# A nanobody against a DUF4388 domain protein

The target was a DUF4388 domain-containing protein from Acidobacteriota: MADPIKLAYFMAVKEGASYLGGLLVTDTSGIPLDFRYTEPITPTRLQSILYGKSLEPHLKEEVIQKTLLKELKAPPDLFILSATELAGGWSGDVKYPVLAVQKSQESPLSKVGDTFRAGPRELLIQLAEGAAPLRVMFAAAVEPAAQEQAVGKLLEAGYHMDLAEPLERVTAALQSLVVKES

The starting nanobody was: QVQLVESVGGLVQPGDSLRLSCAASGPFLDINSMAWFRQVPGKEREFVSHISNRGRTNYADSVEGRFTISRDSAKRTVYLQMNTLAPEDTAAYYCAAGVVLYSRVRDPSPYDSWGQGTLVTVSS

Predicted complex (target, then binder):
């Protein structure tokens, strides 16, 4: 009856002098539904000089990330990045929650399904008995109401999959594709 | 913004060869691919060939084996070597550049920058 929840996972990597990015869409069990990736982009020497330290964020965020988002056939329910990617900034204007997940070192919460607000954009979610809770960090543009809706979707998926593991799949896939083309 | 400047085309006989070039300029080049498309009046633009920053190439079936796309060492100019030309190859040829997905290299829509086109006529 209701549409199945879809999770989109983004990674961008540098391999040699080239950058590329990938977007993996899964269901709540982590089964892949779609995978897309860019051709590698190799900045020119002049571009590298002119952009300096801004080059990598520009290529990953303004070029690769936006290109992959434009190619989505339907919006995901959650858009998931690594904590490192999220900390680097998110400049997109999207209608769905943008967040990072990572395992925490915090003591377990009382029971499975519990949440704890550790900050205005940071939650801890208990997904398994006795395990450390999952840390969830939202992009600055995600309003509190959207954060609450995202928690429900994270709980539904988190009972059936490791919510961070697909980021490793995207990284491995991109690395495999670059090796094949070199 | 990226500007694309195509070489002059020409009028040739069937079986002749012709080489087109396309030079990209601009200090802020965000492109991972360059491509050639062609258009006959009254028809949609047709994919001809593609080359990526890393040298991966693709060809339309109708030109594979006859046309070759390449880049210079500076990777700012692409070339289309067109051999064994036939009247069916008569068209306006357009150079395109953009940031494209691996699966979308043949689609004109992802390409942000386009040349003004150059006419190639193969006499019948």
């Amino acid at each position: 009856m209701a549409d199945p929840i879809k999770l989109a996972y983004f990674m961008a990597v540098k391999e040699g002098a080239s950058y590329l990015g990938g977007l993996l869409v899964t269901d709540t069990s982590g089964i892949p539904l779609d995978f897309r990736y860019t051709e590698p982009i190799t900045p020119t020497r002049l571009q590298s000089i002119l952009y300096g330290k801004s080059l990598e964020p520009h290529l990953k965020e303004e070029v690769i990330q936006k290109t992959l988002l434009k190619e989505l056939k339907a919006p995901p329910d959650l858009f998931i990045l690594s904590a490192t990617e999220l900390a680097g900034g998110w400049s997109g204007d999207v209608k769905y929650p943008v967040l990072a997940v990572q395992k925490s070192q915090e003591s377990p919460l009382s029971k499975v399904g519990d949440t704890f607000r550790a900050g205005p954009r940071e939650l801890l979610i208990q997904l398994a008995e006795g395990a450390a809770p999952l840390r969830v960090m939202f992009a600055a543009a995600v309003e509190p109401a959207a954060q609450e809706q995202a928690v429900g979707k994270l709980l539904e998926a988190g009972y059936h999959m490791d919510l961070a593991e697909p980021l490793e799949r995207v990284t491995a896939a991109l690395q495999s594709l670059v090796v094949k083309e070199s | 913004q990226v500007q694309l400047v195509e070489s002059v085309g020409g009028l040739v006989q069937p079986g002749d060869s012709l080489r087109l070039s396309c030079a990209a300029s601009g200090p802020f080049l965000d492109i991972n691919s360059m491509a050639w498309f062609r258009q006959v009046p009254g028809k949609e633009r047709e994919f001809v060939s593609h080359i990526s920053n890393r040298g991966r190439t693709n060809y339309a079936d109708s030109v594979e084996g006859r046309f070759t796309i390449s880049r210079d060492s500076a990777k700012r100019t692409v070339y289309l070597q067109m051999n064994t030309l036939a009247p069916e190859d008569t068209a306006a040829y357009y150079c395109a550049a953009g940031v494209v997905l691996y699966s979308r290299v043949r689609d004109p829509s992802p390409y942000d920058s386009w040349g003004q086109g150059t006419l190639v006529t193969v006499s019948s």

The site combined a helical surface (including Gln47, Leu50, Tyr51, Leu55, His58, Leu59 and Val63), a strand carrying Arg36 and Tyr37, a loop from Thr38 to Thr44, and another bearing Lys70 and Glu71. The binder's CDR1 lay against the helical surface, and all three CDRs reached the loop around target Glu39. Residues are numbered sequentially along each chain, without an antibody numbering scheme.

Every structure and effect described here was computed, and none has experimental confirmation. Each step made one substitution in the parent, the best design up to that point.

## CDR3 and the start of CDR1

In the first step, the Arg104Pro variant showed much poorer predicted binding. The binder's Arg104, in CDR3, had formed a salt bridge with target Glu71, whereas the variant could not be placed reliably on the target. Proline removes the charge and constrains the backbone, and either might have been responsible.

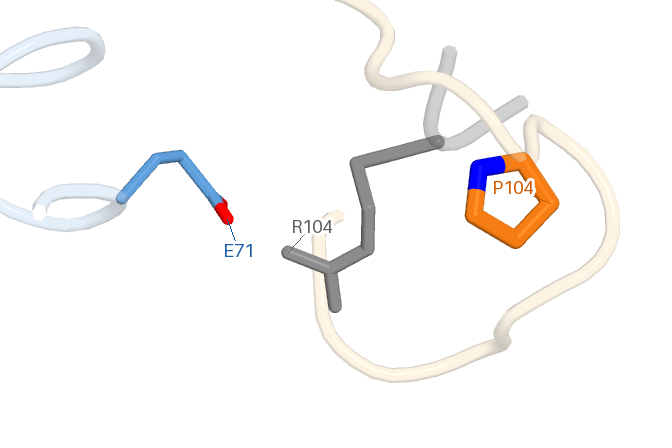
Arg104Pro laid onto the parent's pose near target Glu71, with the old side chain gray, the new one orange and target residues blue. In every panel, a dashed line is a polar contact in that particular model; the text counts only contacts that most of the models share.

Pro27Leu, in CDR1, was a large loss for modelled binding. The binder's proline had only grazed target Leu46, Gln47 and Leu50, and with leucine no dependable pose emerged. Such light contacts explain little, so the proline may have mattered for the shape of the loop.

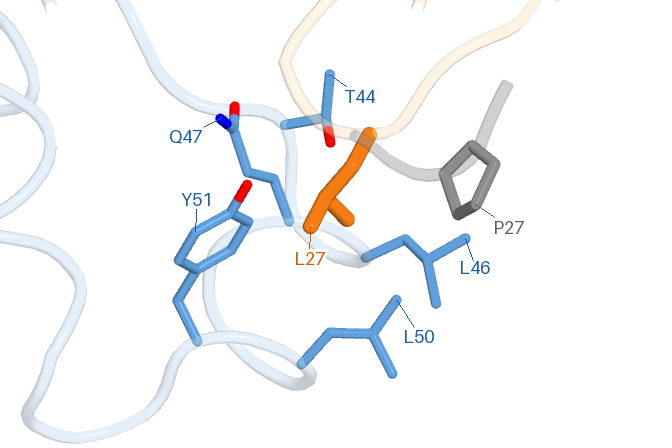
Pro27Leu laid onto the parent's pose beside target Leu46, Gln47, Leu50 and Tyr51.

When the binder carried Val100Tyr, its predicted affinity fell steeply. Val100, in CDR3, had made a backbone-to-backbone hydrogen bond with target Glu39, but the variant's position on the target was uncertain. Tyrosine could in principle make the same bond, which suggests that its bulk disturbed the pairing.

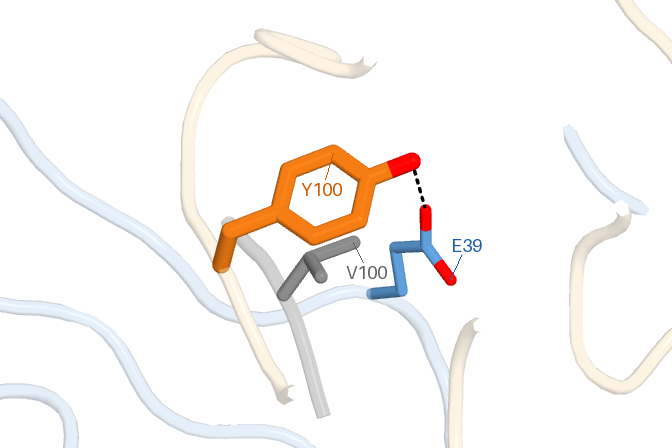
Val100Tyr beside target Glu39.

## CDR1 and the helical surface

The Asp30Phe variant was predicted to bind more avidly than the parent. The binder's Asp30 had hydrogen-bonded to target Gln47 and His58 and rested against His58 and Val63. Phenylalanine gave up those bonds but nestled among all three residues, along with Tyr51, Leu55 and Leu59. This largely nonpolar pocket probably suited a ring better than a carboxylate, which is costly to strip of water.

Elsewhere, binder Pro27 gained a backbone hydrogen bond to target Gln47 and contact with Leu50, while binder Val99 reached target Ile41. This variant became the parent.

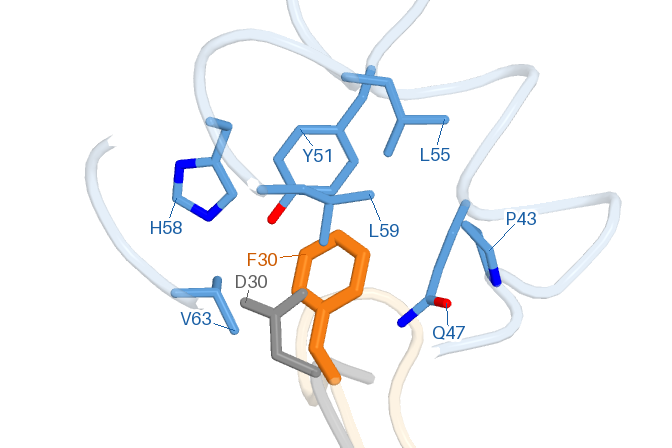
Asp30Phe among target Gln47, Tyr51, Leu55, His58, Leu59 and Val63.

When Phe30Tyr was applied, the computed interaction weakened. Tyrosine kept all of the phenylalanine's neighbors and added target Ile41, so the contacts alone did not explain the decline. One plausible cost was burying a hydroxyl without a hydrogen-bonding partner.

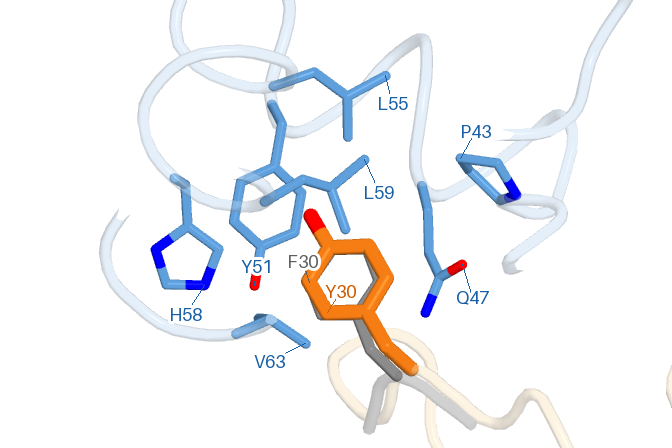
Phe30Tyr among target Gln47, Tyr51, Leu55, His58, Leu59 and Val63.

## CDR2 and CDR3 at the target's glutamates

Arg56His, in CDR2, appeared unfavorable to predicted binding. The binder's arginine had lain against target Glu39 and formed a salt bridge with it, whereas the shorter, mostly neutral histidine touched Glu181 instead. Binder Arg54 gained bonds to target Glu181 and the Val178 backbone, but binder Asn53 lost its hold on target Thr42, and binder Val100 lost its backbone bond to Glu39. The new contacts apparently could not make up for a loosened grip on that loop.

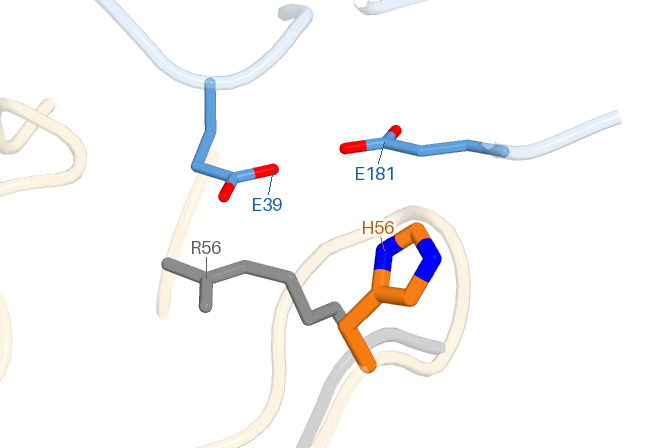
Arg56His near target Glu39 and Glu181.

The Arg56Tyr variant showed poorer modelled binding. Tyrosine made no lasting contact with the target, leaving nothing in place of the salt bridge to Glu39. Binder Asn53 again let go of target Thr42, and binder Val99 lost target Thr67. A large side chain without the positive charge seemed insufficient here.

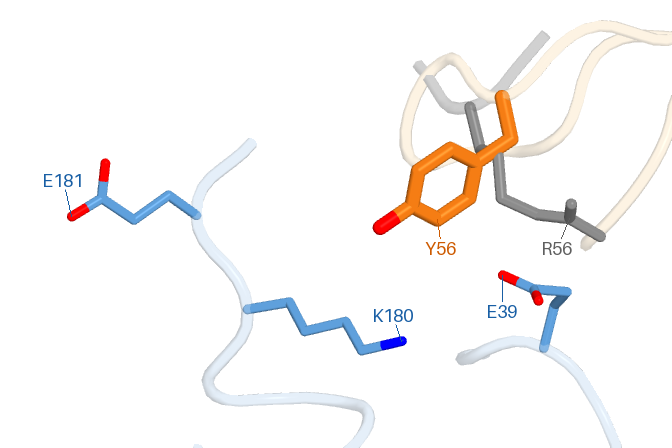
Arg56Tyr near target Glu39, Lys180 and Glu181.

Ser109Tyr, in CDR3, was a loss for predicted binding. The binder's serine had hydrogen-bonded to target Glu71 and made a backbone hydrogen bond with Lys70, while tyrosine merely brushed both. Binder Leu101 also lost contact with target Thr67, so the bulky ring may have unsettled the loop more widely.

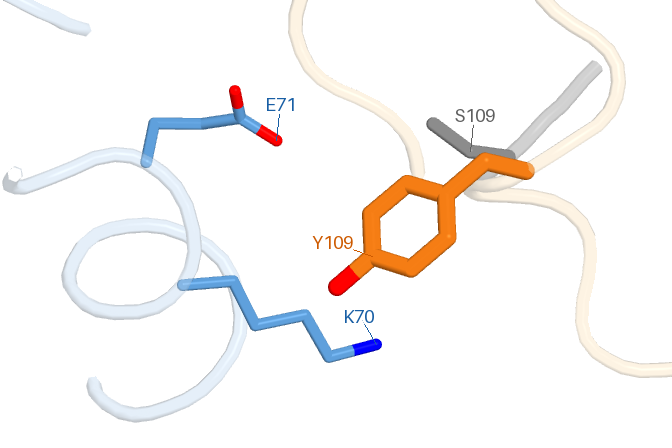
Ser109Tyr beside target Lys70 and Glu71.

## CDR1 from Tyr51 to Glu39

With Phe28Leu in the binder, its predicted affinity rose. Phe28 had leaned on target Tyr51. Leucine instead settled against Leu50 and made a backbone hydrogen bond with Tyr51. Binder Pro27 gave up its own contact with Leu50, and binder Phe30 reached target Pro43. The smaller hydrophobic side chain perhaps let CDR1 sit more snugly. This variant, carrying both Leu28 and Phe30, became the parent.

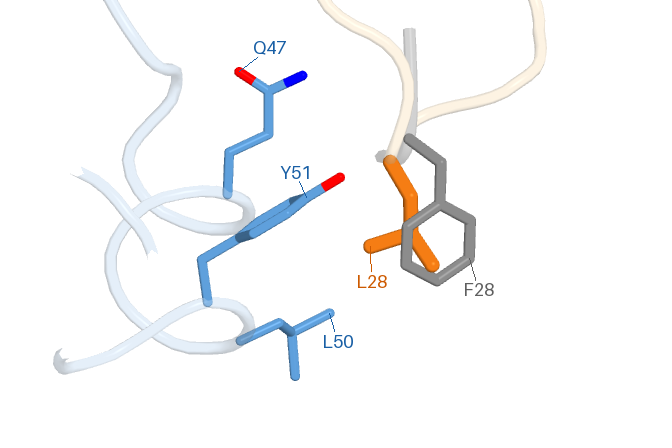
Phe28Leu beside target Gln47, Leu50 and Tyr51.

Phe30Tyr, made now in this parent, was expected to bind far less avidly. Tyrosine occupied the same pocket, losing target Pro43 and picking up Ile41 and Val63. Those small shifts did not account for so large a drop, but the result again fitted a pocket that tolerated the hydroxyl poorly.

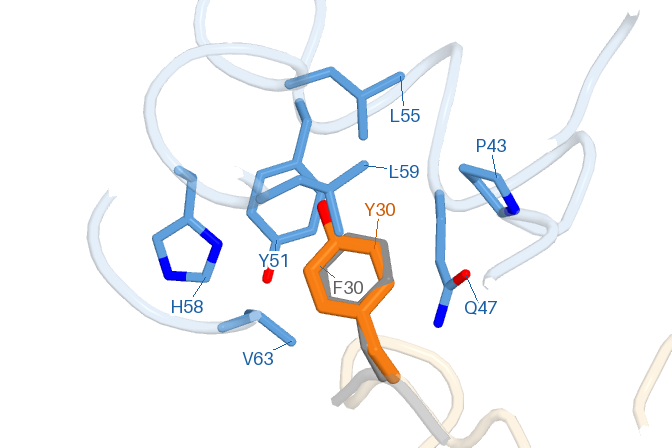
Phe30Tyr among target Pro43, Gln47, Tyr51, Leu55, His58, Leu59 and Val63.

When Ser33Tyr was applied, modelled binding weakened sharply. The binder's serine had scarcely reached target Glu39, whereas tyrosine pressed against it. Binder Arg54 gained bonds to target Glu39 and the Leu177 backbone, but three contacts with the target disappeared: binder Leu28 with Tyr51, Phe30 with Pro43, and Asn53 with Thr42. The ring may have made room for itself by displacing both CDR1 and CDR2.

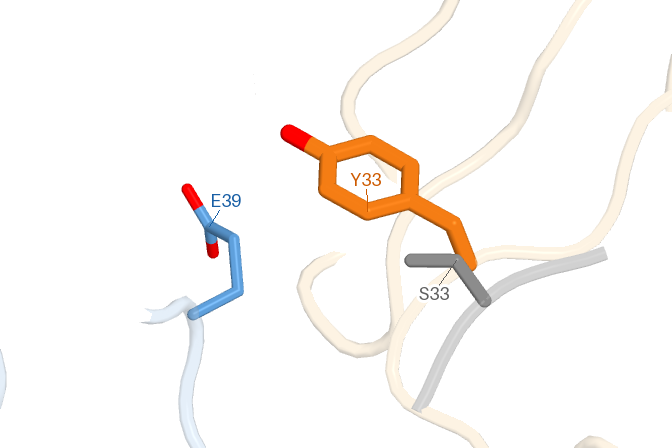
Ser33Tyr beside target Glu39.

Asn32Lys appeared strongly unfavorable to predicted binding. The binder's asparagine had hydrogen-bonded to the backbone of target Glu39 and fitted against Glu39 and Ile41. The lysine variant yielded no trustworthy pose. A positive charge near a glutamate can look attractive, but this position probably needed a short side chain that could engage the backbone.

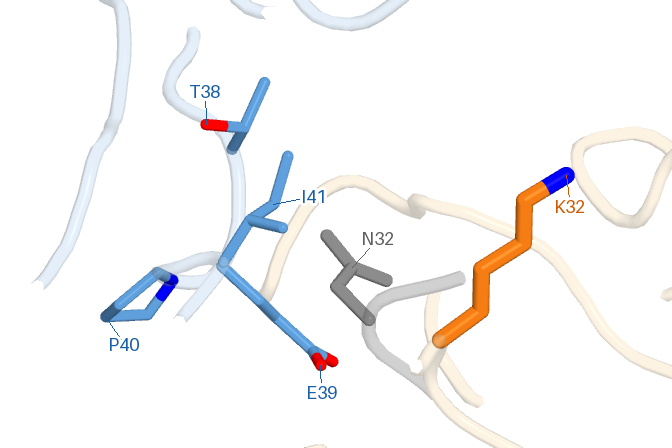
Asn32Lys beside target Thr38, Glu39, Pro40 and Ile41.

## Side chains facing Glu71, Glu39 and Leu50

The Ser109Asn variant showed essentially unchanged predicted binding, and the parent was kept. Asparagine lost the serine's hydrogen bond to target Glu71 and only skimmed Lys70 and Glu71. That bond therefore seemed dispensable, making bulk the likelier reason for the earlier result with tyrosine.

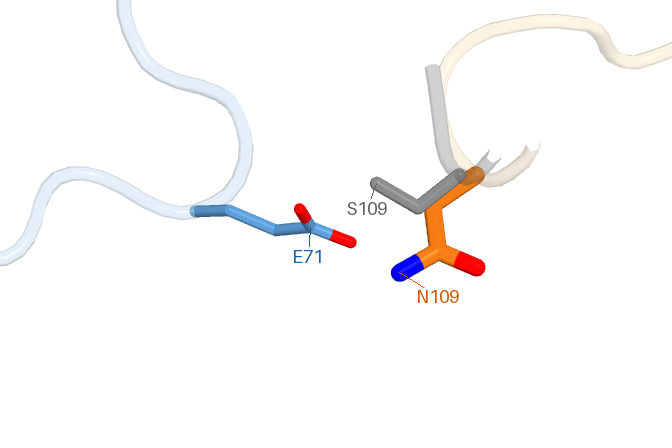
Ser109Asn beside target Glu71.

Arg56Gly was a large loss for computed binding. Glycine abolished the salt bridge to target Glu39 and had no stable contact of its own, although binder Leu101 and Tyr102 gained contacts with target Glu71 and Glu39, respectively. Every replacement at position 56 had removed this bridge, which argued for its importance. Glycine may also have made CDR2 more flexible.

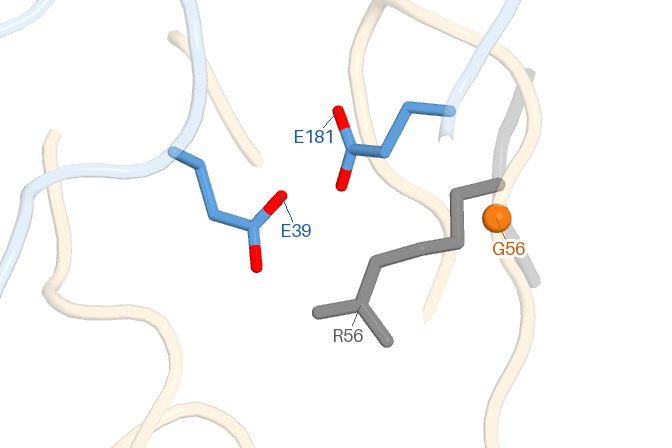
Arg56Gly near target Glu39 and Glu181.

When the binder carried Leu28Arg, its predicted affinity fell. Arginine lost the leucine's contact with target Leu50 and its backbone hydrogen bond with Tyr51, which it now only grazed. Binder Pro27 returned to Leu50, and binder Phe30 lost target Pro43. A long, charged side chain seemed a poor match for this hydrophobic patch.

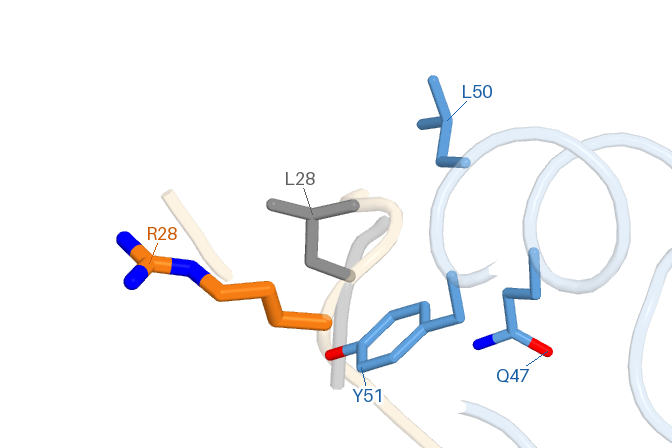
Leu28Arg beside target Gln47, Leu50 and Tyr51.

## What the target wants from a binder

The best design carried Asp30Phe and Phe28Leu. It was predicted to bind better than the starting nanobody, with moderate confidence in its modelled interface.

Its sequence was: QVQLVESVGGLVQPGDSLRLSCAASGPLLFINSMAWFRQVPGKEREFVSHISNRGRTNYADSVEGRFTISRDSAKRTVYLQMNTLAPEDTAAYYCAAGVVLYSRVRDPSPYDSWGQGTLVTVSS

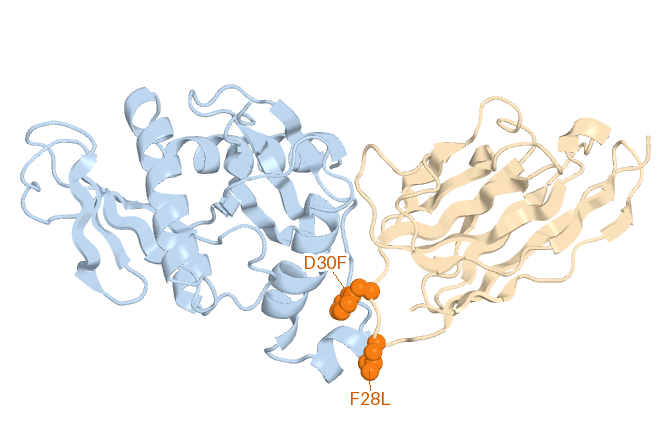
The final complex, with the target pale blue, the binder pale orange and the side chains that differ from the start as orange spheres.

On the helical surface, the predictions favor hydrophobic side chains of the appropriate shape: phenylalanine at binder position 30, in the pocket lined by target Tyr51, Leu55, His58 and Leu59, and leucine at 28, against target Leu50. They disfavor aspartate or tyrosine at 30 and arginine at 28.

Around target Glu39, they favor keeping the binder's Arg56 for its salt bridge, Asn32 for its hydrogen bond to the backbone, and the compact Val100 and Ser33. They also favor retaining binder Arg104 opposite target Glu71 and Pro27 in CDR1, although each was tested against only one alternative.

Binder position 109 accepted either of two small polar residues, serine or asparagine. Tyrosine lowered predicted binding wherever it was tried, even where it added contacts, so the predictions favor matching each side chain to its surroundings over simply adding bulk.